# Nanobody design against a bacterial SprT-like domain-containing protein

Target sequence: MTVKQIADELCLWQQIEKAVNTILTGESASVLLEKTGQIPIQKSSATRRLGAYVSMGEKPVCIRLQFAQEPDNLKQTFLHEVAHACDHLSRKKGYQSYQRAHGSSWKIWAKELGISPQCRGESPAVRQLHQKRLKLVAVCQKCGAEFHRVRRLNRNRSYTHNRCGGKIQPTNLHKT

Starting nanobody (each chain is numbered sequentially, without an antibody numbering scheme): EVQLVESGGGLVQAGGSLRLSCVASGIIFRSKYQAWYRQPPGNERDWVATILFEFDSEADSVKGRFTVSRDNAKNTLYLQMNSLEPEDTATYYCWDNKSKIWGQGTLVTVSS

Structure prediction before any mutation:
């Protein structure tokens, strides 16, 4: 399974072609499209990082995708990793290392591919999956404020709500 | 005219099973990217499961209980629902990525 095959089924290859031909021209664009399109796709079970572009030095290895995403989120995650591939493969001139995965050149690719150019590693798809892992772990006994976290609170510690001073009561040990 | 028609919904007791079908007309499911969604009463439409090539995936809330499949010869998408819970009560919708078409839905009611 390759980037080209997945992009065709997601109806995104034309969009990728347009982005590449806007940023590059002629033979450079054709070479980048061929190299990017041949990158293998691997299924991921990760819940923190829904996609990854994996490389070894100057060579692409694969794109890893978590397919358990809503269709629109999957498309955004896929294009996010394609942007990394395009950024990496297009900046090979002189083999200068790129210090950040979401630097200024990546943002140019992300913009042209129609995705958020955020330089932090968090995407909407990652945030949505994280939100689905959140659970109600405590309630303030004074004001009723709810606390949602991925991990439960330590039941051997007392917690105080900063805003109102109430005692925070852990959940899921109550039988009611 | 392009249409997706869901069927197989109904009333079932908790712990029971249902198989939903989605038959396409006017298109061919060879696009290989289809999904099931559901809309619980009074709530927004939620993603349930997808099929893309040989990759089938489901939302965490239905993982291990629901399975999506496709029969290309019958131009039909399936959702096998096992170990049904009252929280699974919803109208279930079929979706095709290439056509951007939704089905009209089939109601599933899970009683306790």
């Amino acid at each position: 399974m390759t980037v080209k095959q997945i992009a065709d089924e997601l109806c995104l290859w034309q969009q990728i072609e347009k982005a590449v031909n806007t940023i590059l021209t002629g033979e450079s664009a054709s070479v980048l499209l061929e190299k990017t399109g041949q990158i293998p796709i691997q299924k991921s079970s990760a819940t923190r990082r829904l996609g990854a572009y994996v490389s070894m030095g100057e060579k692409p290895v694969c794109i890893r995708l978590q397919f358990a995403q809503e269709p629109d989120n999957l498309k955004q995650t896929f294009l996010h990793e394609v942007a990394h591939a395009c950024d990496h493969l297009s900046r090979k001139k002189g083999y200068q290392s790129y210090q950040r995965a979401h630097g200024s050149s990546w943002k140019i690719w992300a913009k042209e591919l129609g995705i958020s150019p955020q330089c932090r590693g968090e995407s909407p798809a990652v945030r949505q999956l994280h939100q689905k892992r959140l659970k109600l772990v405590a309630v303030c006994q004074k004001c009723g404020a709810e606390f949602h976290r991925v991990r439960r609170l330590n039941r051997n510690r007392s917690y105080t709500h900063n805003r109102c001073g109430g005692k925070i009561q852990p959940t899921n040990l109550h039988k009611t | 005219e392009v249409q997706l028609v869901e069927s197989g919904g109904g009333l079932v007791q908790a712990g029971g099973s249902l198989r939903l079908s989605c038959v396409a007309s006017g298109i061919i499911f060879r696009s290989k990217y289809q999904a099931w969604y559901r809309q619980p009463p009074g709530n927004e439409r939620d993603w349930v499961a997808t099929i893309l090539f040989e990759f089938d995936s489901e939302a965490d809330s239905v993982k291990g209980r629901f399975t999506v499949s496709r029969d290309n010869a019958k131009n039909t998408l399936y959702l096998q629902m096992n170990s049904l819970e009252p929280e699974d009560t919803a109208t279930y919708y079929c979706w095709d990525n290439k056509s951007k078409i939704w089905g009209q839905g089939t109601l599933v009611t899970v009683s306790s």

All structures and outcomes described here are computed predictions, and none comes from an experiment.

## Step 1: Tyr33His

The mutation Tyr33His, in the nanobody's CDR1, is predicted to impair binding severely. Tyr33 rests against the target's Leu10, Pro71 and Leu74, whereas the histidine variant cannot be placed reliably on the target. A smaller, more polar ring probably suits this hydrophobic patch poorly. The starting design remains the current lead.

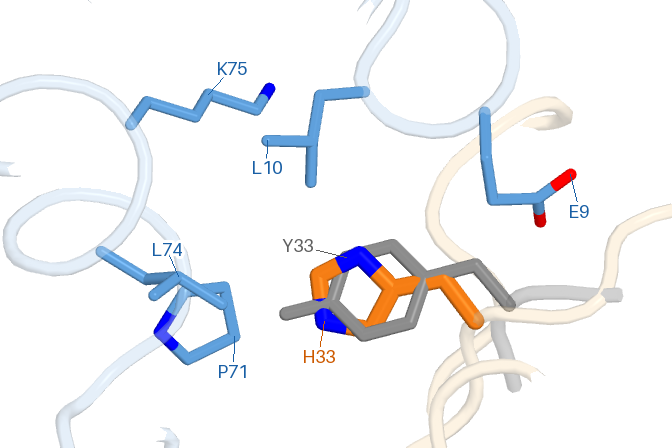
Tyr33His beside the target's Leu10, Pro71 and Leu74, with the old side chain gray, the new one orange and target residues blue. Throughout, dashed lines are the polar contacts of just the one model drawn; the text goes by what most predictions agree on, which may be fewer bonds.

## Step 2: Lys32Tyr

Lys32Tyr, also in CDR1, is predicted to improve binding. The lysine only grazes the target's Glu9, while the tyrosine lies against it and hydrogen-bonds to it through the main chain. The nanobody's Lys98 also gains a salt bridge to Glu9, so the benefit may come from a better fit around that glutamate. This variant becomes the current lead.

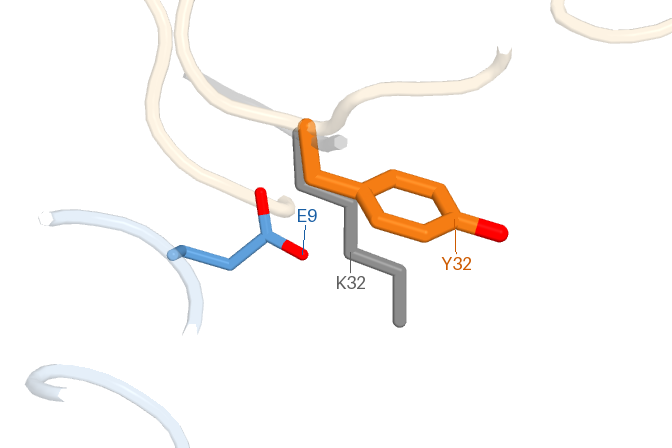
Lys32Tyr near the target's Glu9, with the earlier nanobody superimposed on the new pose.

## Step 3: Arg30Glu and Phe53Gly

Together, Arg30Glu in CDR1 and Phe53Gly in CDR2 are predicted to impair binding greatly. Neither residue at position 30 makes a lasting contact. Phe53, however, covers the target's Met1, Ile6 and Glu9, and glycine only brushes Met1 and Glu9. Lost packing is a plausible cause, though this pair alone cannot establish it. Both mutations are discarded.

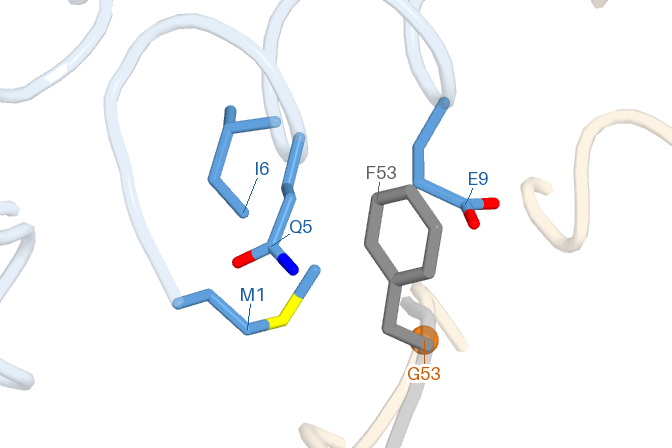
Phe53Gly beside the target's Met1, Gln5, Ile6 and Glu9.

## Step 4: Tyr32Gly, Leu52Phe, Glu54Tyr and Phe55Val

These mutations in CDR1 and CDR2 are predicted to impair binding sharply. Gly32 gives up the contacts with the target's Glu9, and the pose changes. Phe52 meets the target's Leu10, Pro71 and Leu74, where Leu52 meets Ile6, Glu9 and Phe67. Val55 keeps the target's Phe67 but loses Met1 and Lys43, while position 54 stays peripheral. No single mutation can be blamed, and none is kept.

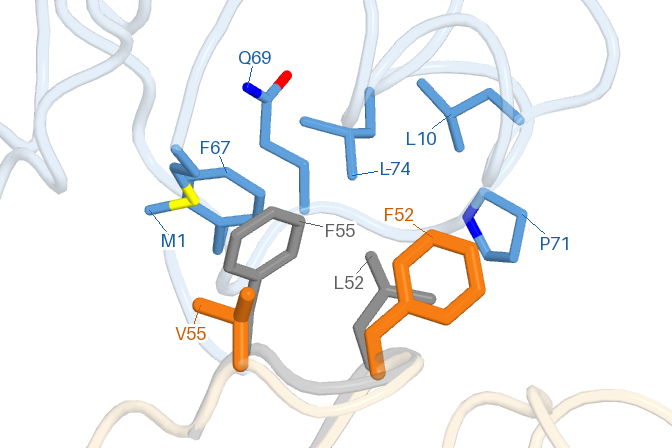
Leu52Phe and Phe55Val near the target's Met1, Leu10, Phe67 and Pro71, with the earlier nanobody superimposed on the new pose.

## Step 5: Tyr33Leu

Tyr33Leu is predicted to impair binding. Leucine preserves the hydrophobic contact with the target's Leu10 and Pro71 but falls short of Leu74. In CDR3, the nanobody's Asn97 and Lys98 also lose their hydrogen bond and salt bridge to the target's Glu9. The shorter side chain seems to fill the patch less well in this setting, and the current lead stands.

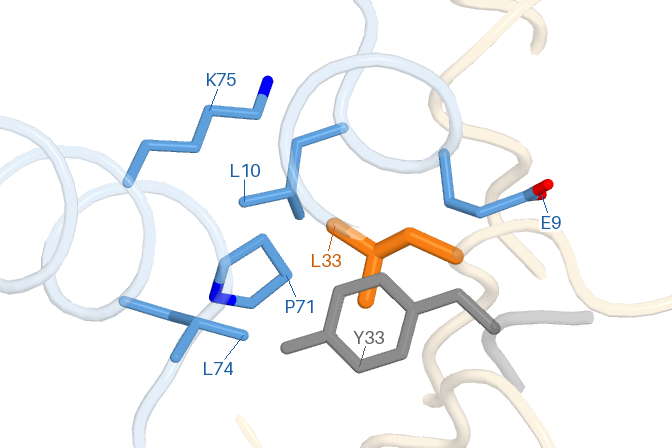
Tyr33Leu beside the target's Leu10, Pro71 and Leu74.

## Step 6: Arg30Glu

On its own, Arg30Glu is predicted to impair binding. The arginine has no persistent partner, but the glutamate comes within marginal reach of the target's Glu9, and the salt bridge from the nanobody's Lys98 disappears. Repulsion between the acidic groups is a possible explanation. Arg30 is retained.

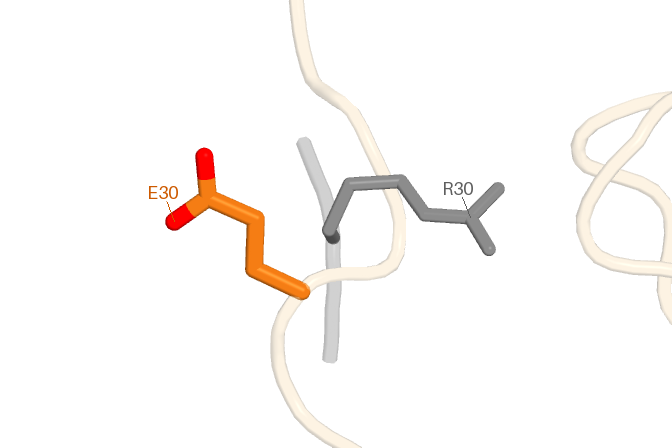
Arg30Glu, with no target residue near enough to be drawn.

## Step 7: Ser31Asn, Tyr33Glu, Leu52Lys and Phe55Asp

This combination is predicted to impair binding severely and yields no dependable model of the complex. Ser31 is marginal, but Tyr33, Leu52 and Phe55 cover nonpolar target residues, including Leu10, Ile6 and Phe67. Burying charges there would mean stripping away their water, which probably contributes to the result. The set is rejected.

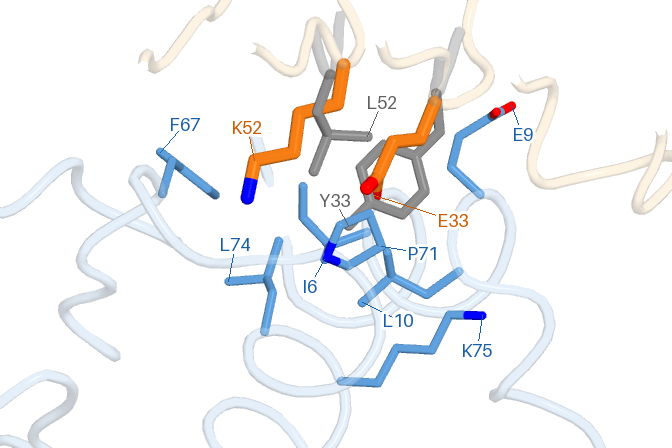
Tyr33Glu and Leu52Lys near the target's Ile6, Leu10, Phe67 and Pro71, with the variant superimposed on the earlier pose.

## Step 8: Phe53Gly

Phe53Gly alone is predicted to impair binding greatly. Without the ring, packing on the target's Met1, Ile6 and Glu9 largely vanishes, the nanobody repositions, and its Asn97 and Lys98 lose their bonds to Glu9. This mutation is therefore sufficient for a loss as severe in kind as that of step 3. The current lead keeps Phe53.

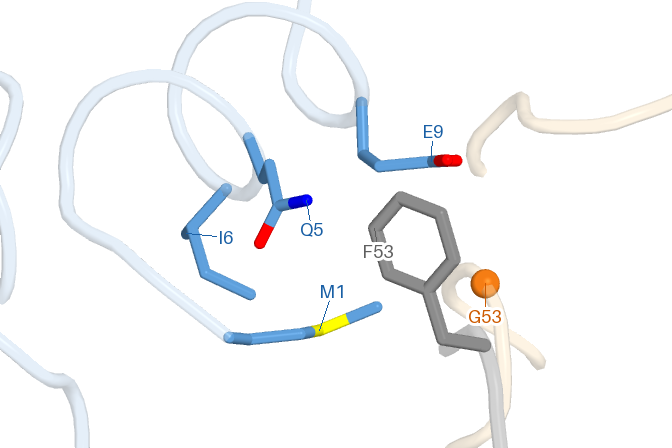
Phe53Gly next to the target's Met1, Gln5, Ile6 and Glu9.

## Step 9: Leu52Val

A large impairment of binding is predicted for Leu52Val. Leucine reaches the target's Ile6, Glu9 and Phe67, while the valine variant has no trustworthy pose. Valine is also hydrophobic, but it is shorter and branches nearer the backbone, so shape appears to matter in this version of CDR2. The mutation is dropped.

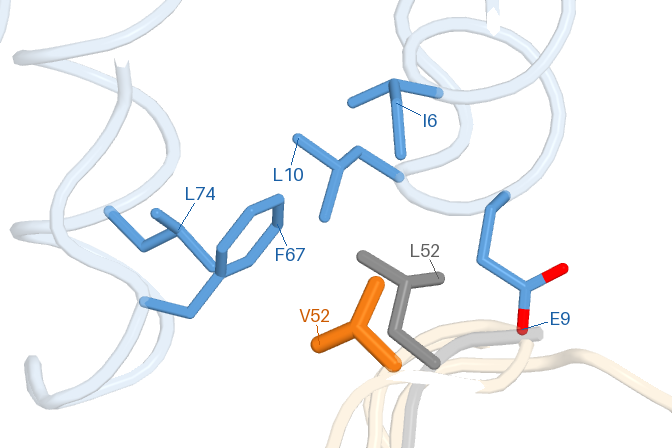
Leu52Val among the target's Ile6, Glu9, Leu10, Phe67 and Leu74.

## Step 10: Phe53Tyr, Phe55Arg, Glu58Asp and Lys98Ser

These mutations in CDR2 and CDR3 are predicted to impair binding markedly, leaving the pose unresolved. Arg55 replaces a ring that lies on the target's Met1, Lys43 and Phe67, and could bring like charges together. Ser98 cannot form the salt bridge to the target's Glu9, Tyr53 adds a hydroxyl at a largely nonpolar contact, and position 58 is peripheral. Their effects cannot be separated, and the current lead is unchanged.

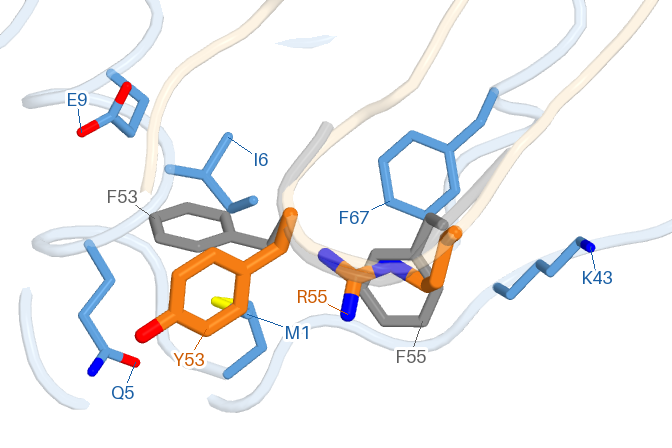
Phe55Arg and Phe53Tyr near the target's Met1, Ile6, Lys43 and Phe67, with the variant superimposed on the earlier pose.

## Step 11: Ser31Lys and Tyr33Leu

Ser31Lys with Tyr33Leu is predicted to improve binding. Leu33 packs only against the target's Pro71, and Lys31, like the serine, merely skims Glu9. Their neighbors rearrange: the nanobody's Tyr32 moves from the target's Glu9 to Cys11, its Leu52 reaches Leu10, and its framework Tyr37 hydrogen-bonds to Glu70.

Because Tyr33Leu alone is unfavorable in step 5, Lys31 makes the difference in the presence of Leu33. Attraction to the acidic target surface may help, but the direct contacts do not explain the gain. Both mutations enter the current lead.

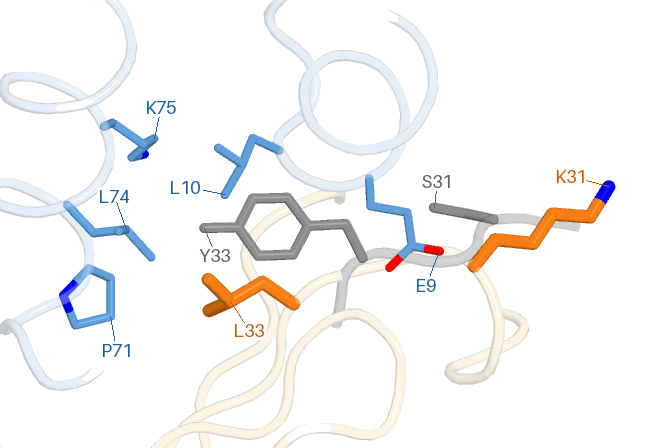
Tyr33Leu and Ser31Lys near the target's Glu9, Leu10 and Pro71.

## Step 12: Ser57Arg and Asn97Asp

Ser57Arg in CDR2 and Asn97Asp in CDR3 are together predicted to impair binding. Arg57 loses serine's hydrogen bond to the target's Phe67 backbone and its packing on Ala68. Asp97 forms a salt bridge with the target's Lys75, already a partner of Asn97, but loses the hydrogen bond to the Leu10 backbone and sits near the negative Asp72. The new charge pair apparently fails to offset these costs, and neither mutation is kept.

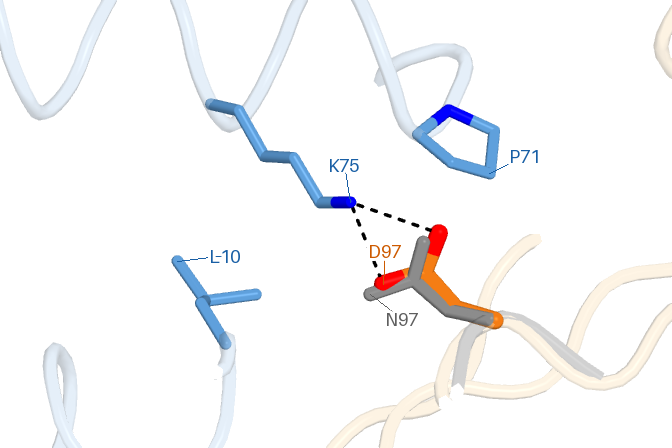
Asn97Asp near the target's Leu10, Pro71 and Lys75, with the earlier nanobody superimposed on the new pose.

## Step 13: Tyr32Leu, Leu33Pro, Ala35Val and Phe53Tyr

Here the mutations are predicted to impair binding severely, and no reliable pose emerges. In the current lead, Tyr32 contacts the target's Cys11, Leu33 and more faintly Ala35 meet Pro71, and Phe53 lies on Met1, Gln5 and Glu9. Proline restricts the backbone and lacks an amide hydrogen, so it could distort CDR1, but its role is not isolated. The set is discarded.

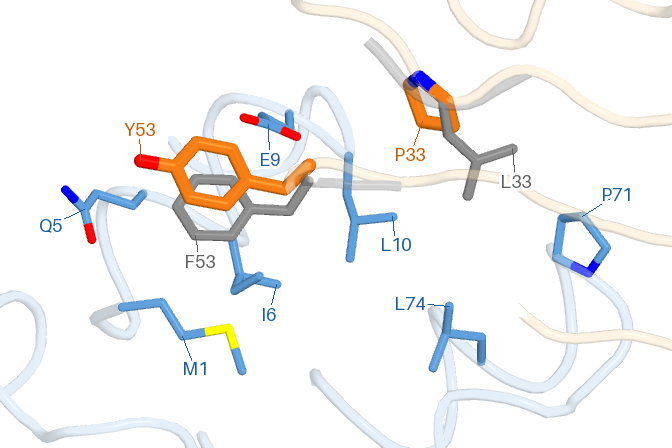
Phe53Tyr and Leu33Pro near the target's Met1, Glu9, Leu10 and Pro71, with the variant superimposed on the earlier pose.

## Step 14: Leu52Val, Phe53Gly, Asp56Thr and Ser57Gly

This remodeling of CDR2 is predicted to improve binding. Val52 retains packing on the target's Phe67, and Gly53 keeps a main-chain hydrogen bond to Glu9. Thr56 adds one to the target's Lys43, where aspartate has no stable contact, while Gly57 loosens its hold on Phe67 and Ala68. The pose adjusts, bringing the nanobody's Leu33, Glu54 and Phe55 against the target's Leu10, Met1 and Ile6, respectively.

Leu52Val and Phe53Gly are each strongly unfavorable in an earlier background. With CDR1 altered and the loop changed as a unit, smaller residues may let it settle differently. Credit belongs to the whole set, which passes into the current lead.

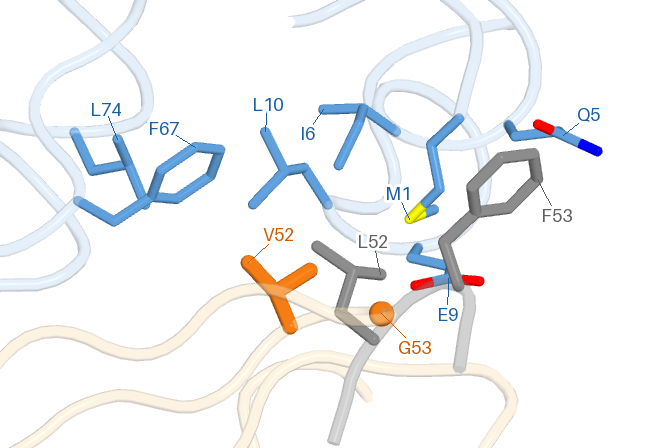
Leu52Val and Phe53Gly near the target's Met1, Ile6, Glu9 and Phe67.

## Step 15: Thr56Gln

Thr56Gln is predicted to leave binding essentially unchanged. Glutamine loses the main-chain hydrogen bond to the target's Lys43, while the nanobody's Thr50 gains a bond to the Gln69 backbone and its Val52 reaches Glu9. These changes may cancel. The current lead keeps Thr56.

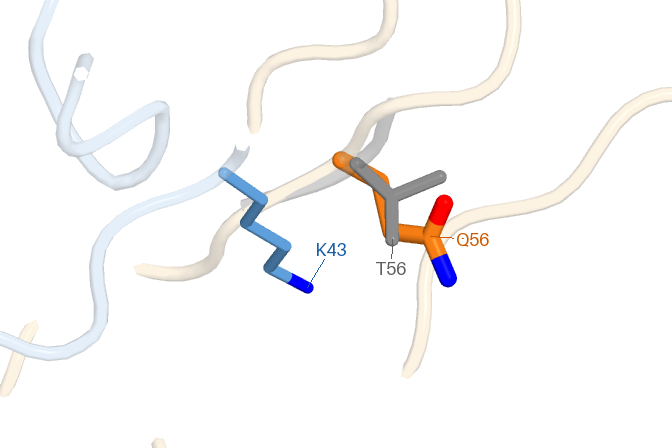
Thr56Gln beside the target's Lys43.

## Step 16: Glu58Tyr

Little change in binding is predicted for Glu58Tyr. Both side chains make only glancing contact with the target's Ala68, suggesting that the ring has little to pack against at this edge of CDR2. Glu58 stays.

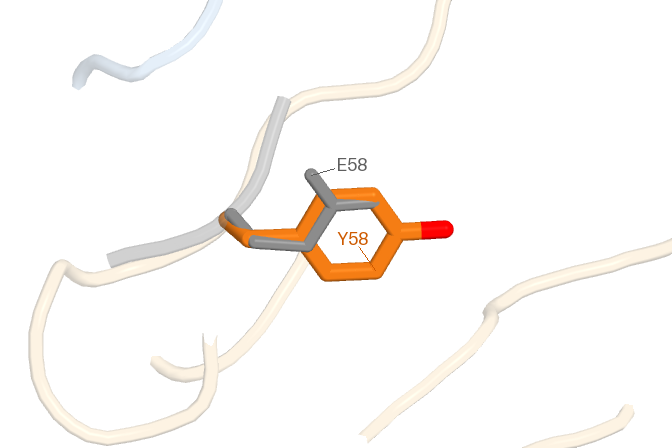
Glu58Tyr, with no target residue within drawing range.

## Step 17: Lys31His

With Lys31His, predicted binding stays about the same. Either residue just brushes the target's Asp8 and Glu9, though the nanobody's Tyr37 regains its hydrogen bond to Glu70. Histidine is mostly neutral, so a full positive charge seems unnecessary here in this background. Lys31 is retained.

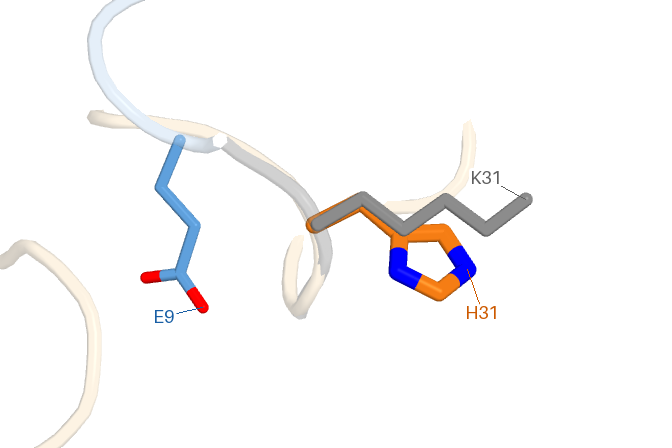
Lys31His near the target's Glu9.

## Step 18: Thr56Glu

Thr56Glu is predicted to have no appreciable effect on binding. Glutamate keeps the main-chain hydrogen bond to the target's Lys43 and adds a salt bridge to it. Such a pair may gain little when water competes for both charges. The current lead is unchanged.

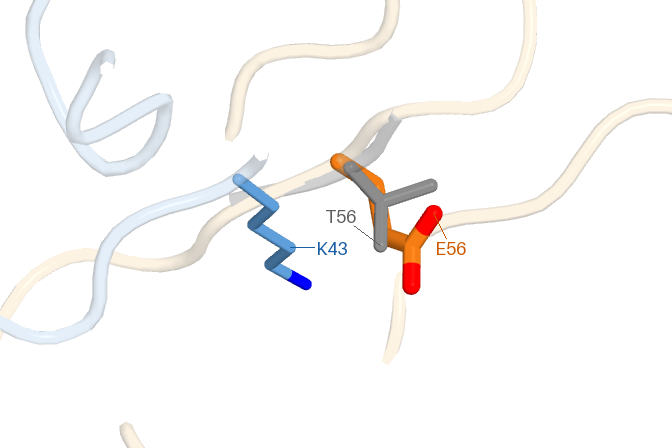
Thr56Glu beside the target's Lys43.

## The resulting design

The best design is that of step 14, carrying Ser31Lys, Lys32Tyr, Tyr33Leu, Leu52Val, Phe53Gly, Asp56Thr and Ser57Gly. Its interface is modeled with confidence, and it is predicted to bind far better than the starting nanobody.

Final sequence: EVQLVESGGGLVQAGGSLRLSCVASGIIFRKYLQAWYRQPPGNERDWVATIVGEFTGEADSVKGRFTVSRDNAKNTLYLQMNSLEPEDTATYYCWDNKSKIWGQGTLVTVSS

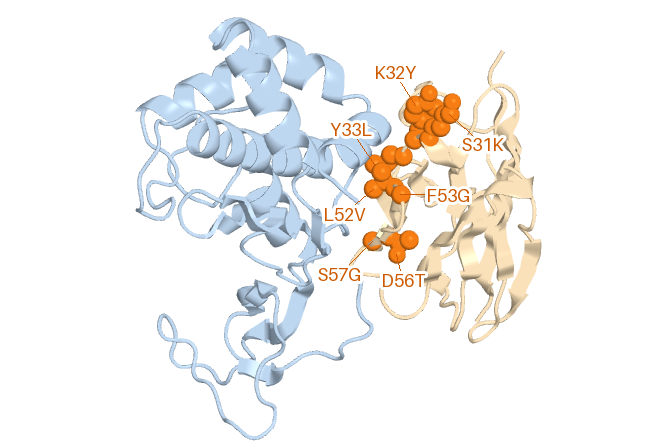
The final complex, with the target pale blue, the nanobody pale orange and side chains that differ from the start shown as orange spheres.

## What this target wants from a binder

The predictions favor hydrophobic cover for two target patches. Around Leu10 and Pro71, the nanobody supplies Leu33, with Trp47 and Trp95 also on Pro71. Across Met1, Ile6, Ile41, Lys43 and Phe67, it supplies the aromatic Phe55, helped by Val52 on Phe67. The nanobody's Tyr32 adds packing on the target's Cys11.

The favored polar contacts rely largely on main-chain atoms: nanobody residues 33 and 53 bond to the target's Glu9, and residue 56 to Lys43. The nanobody's neutral Asn97 links the target's Leu10 backbone and Lys75. Nanobody positions 31, 56 and 58 tolerate the alternatives tried in the final background.

The predictions disfavor histidine at nanobody position 33, glutamate at 30, and combinations that put charges on the hydrophobic patches. Added salt bridges bring no automatic gain. Shrinking nanobody residue 33, 52 or 53 is unfavorable alone and favored only alongside other mutations, so each side chain is best judged together with its neighbors.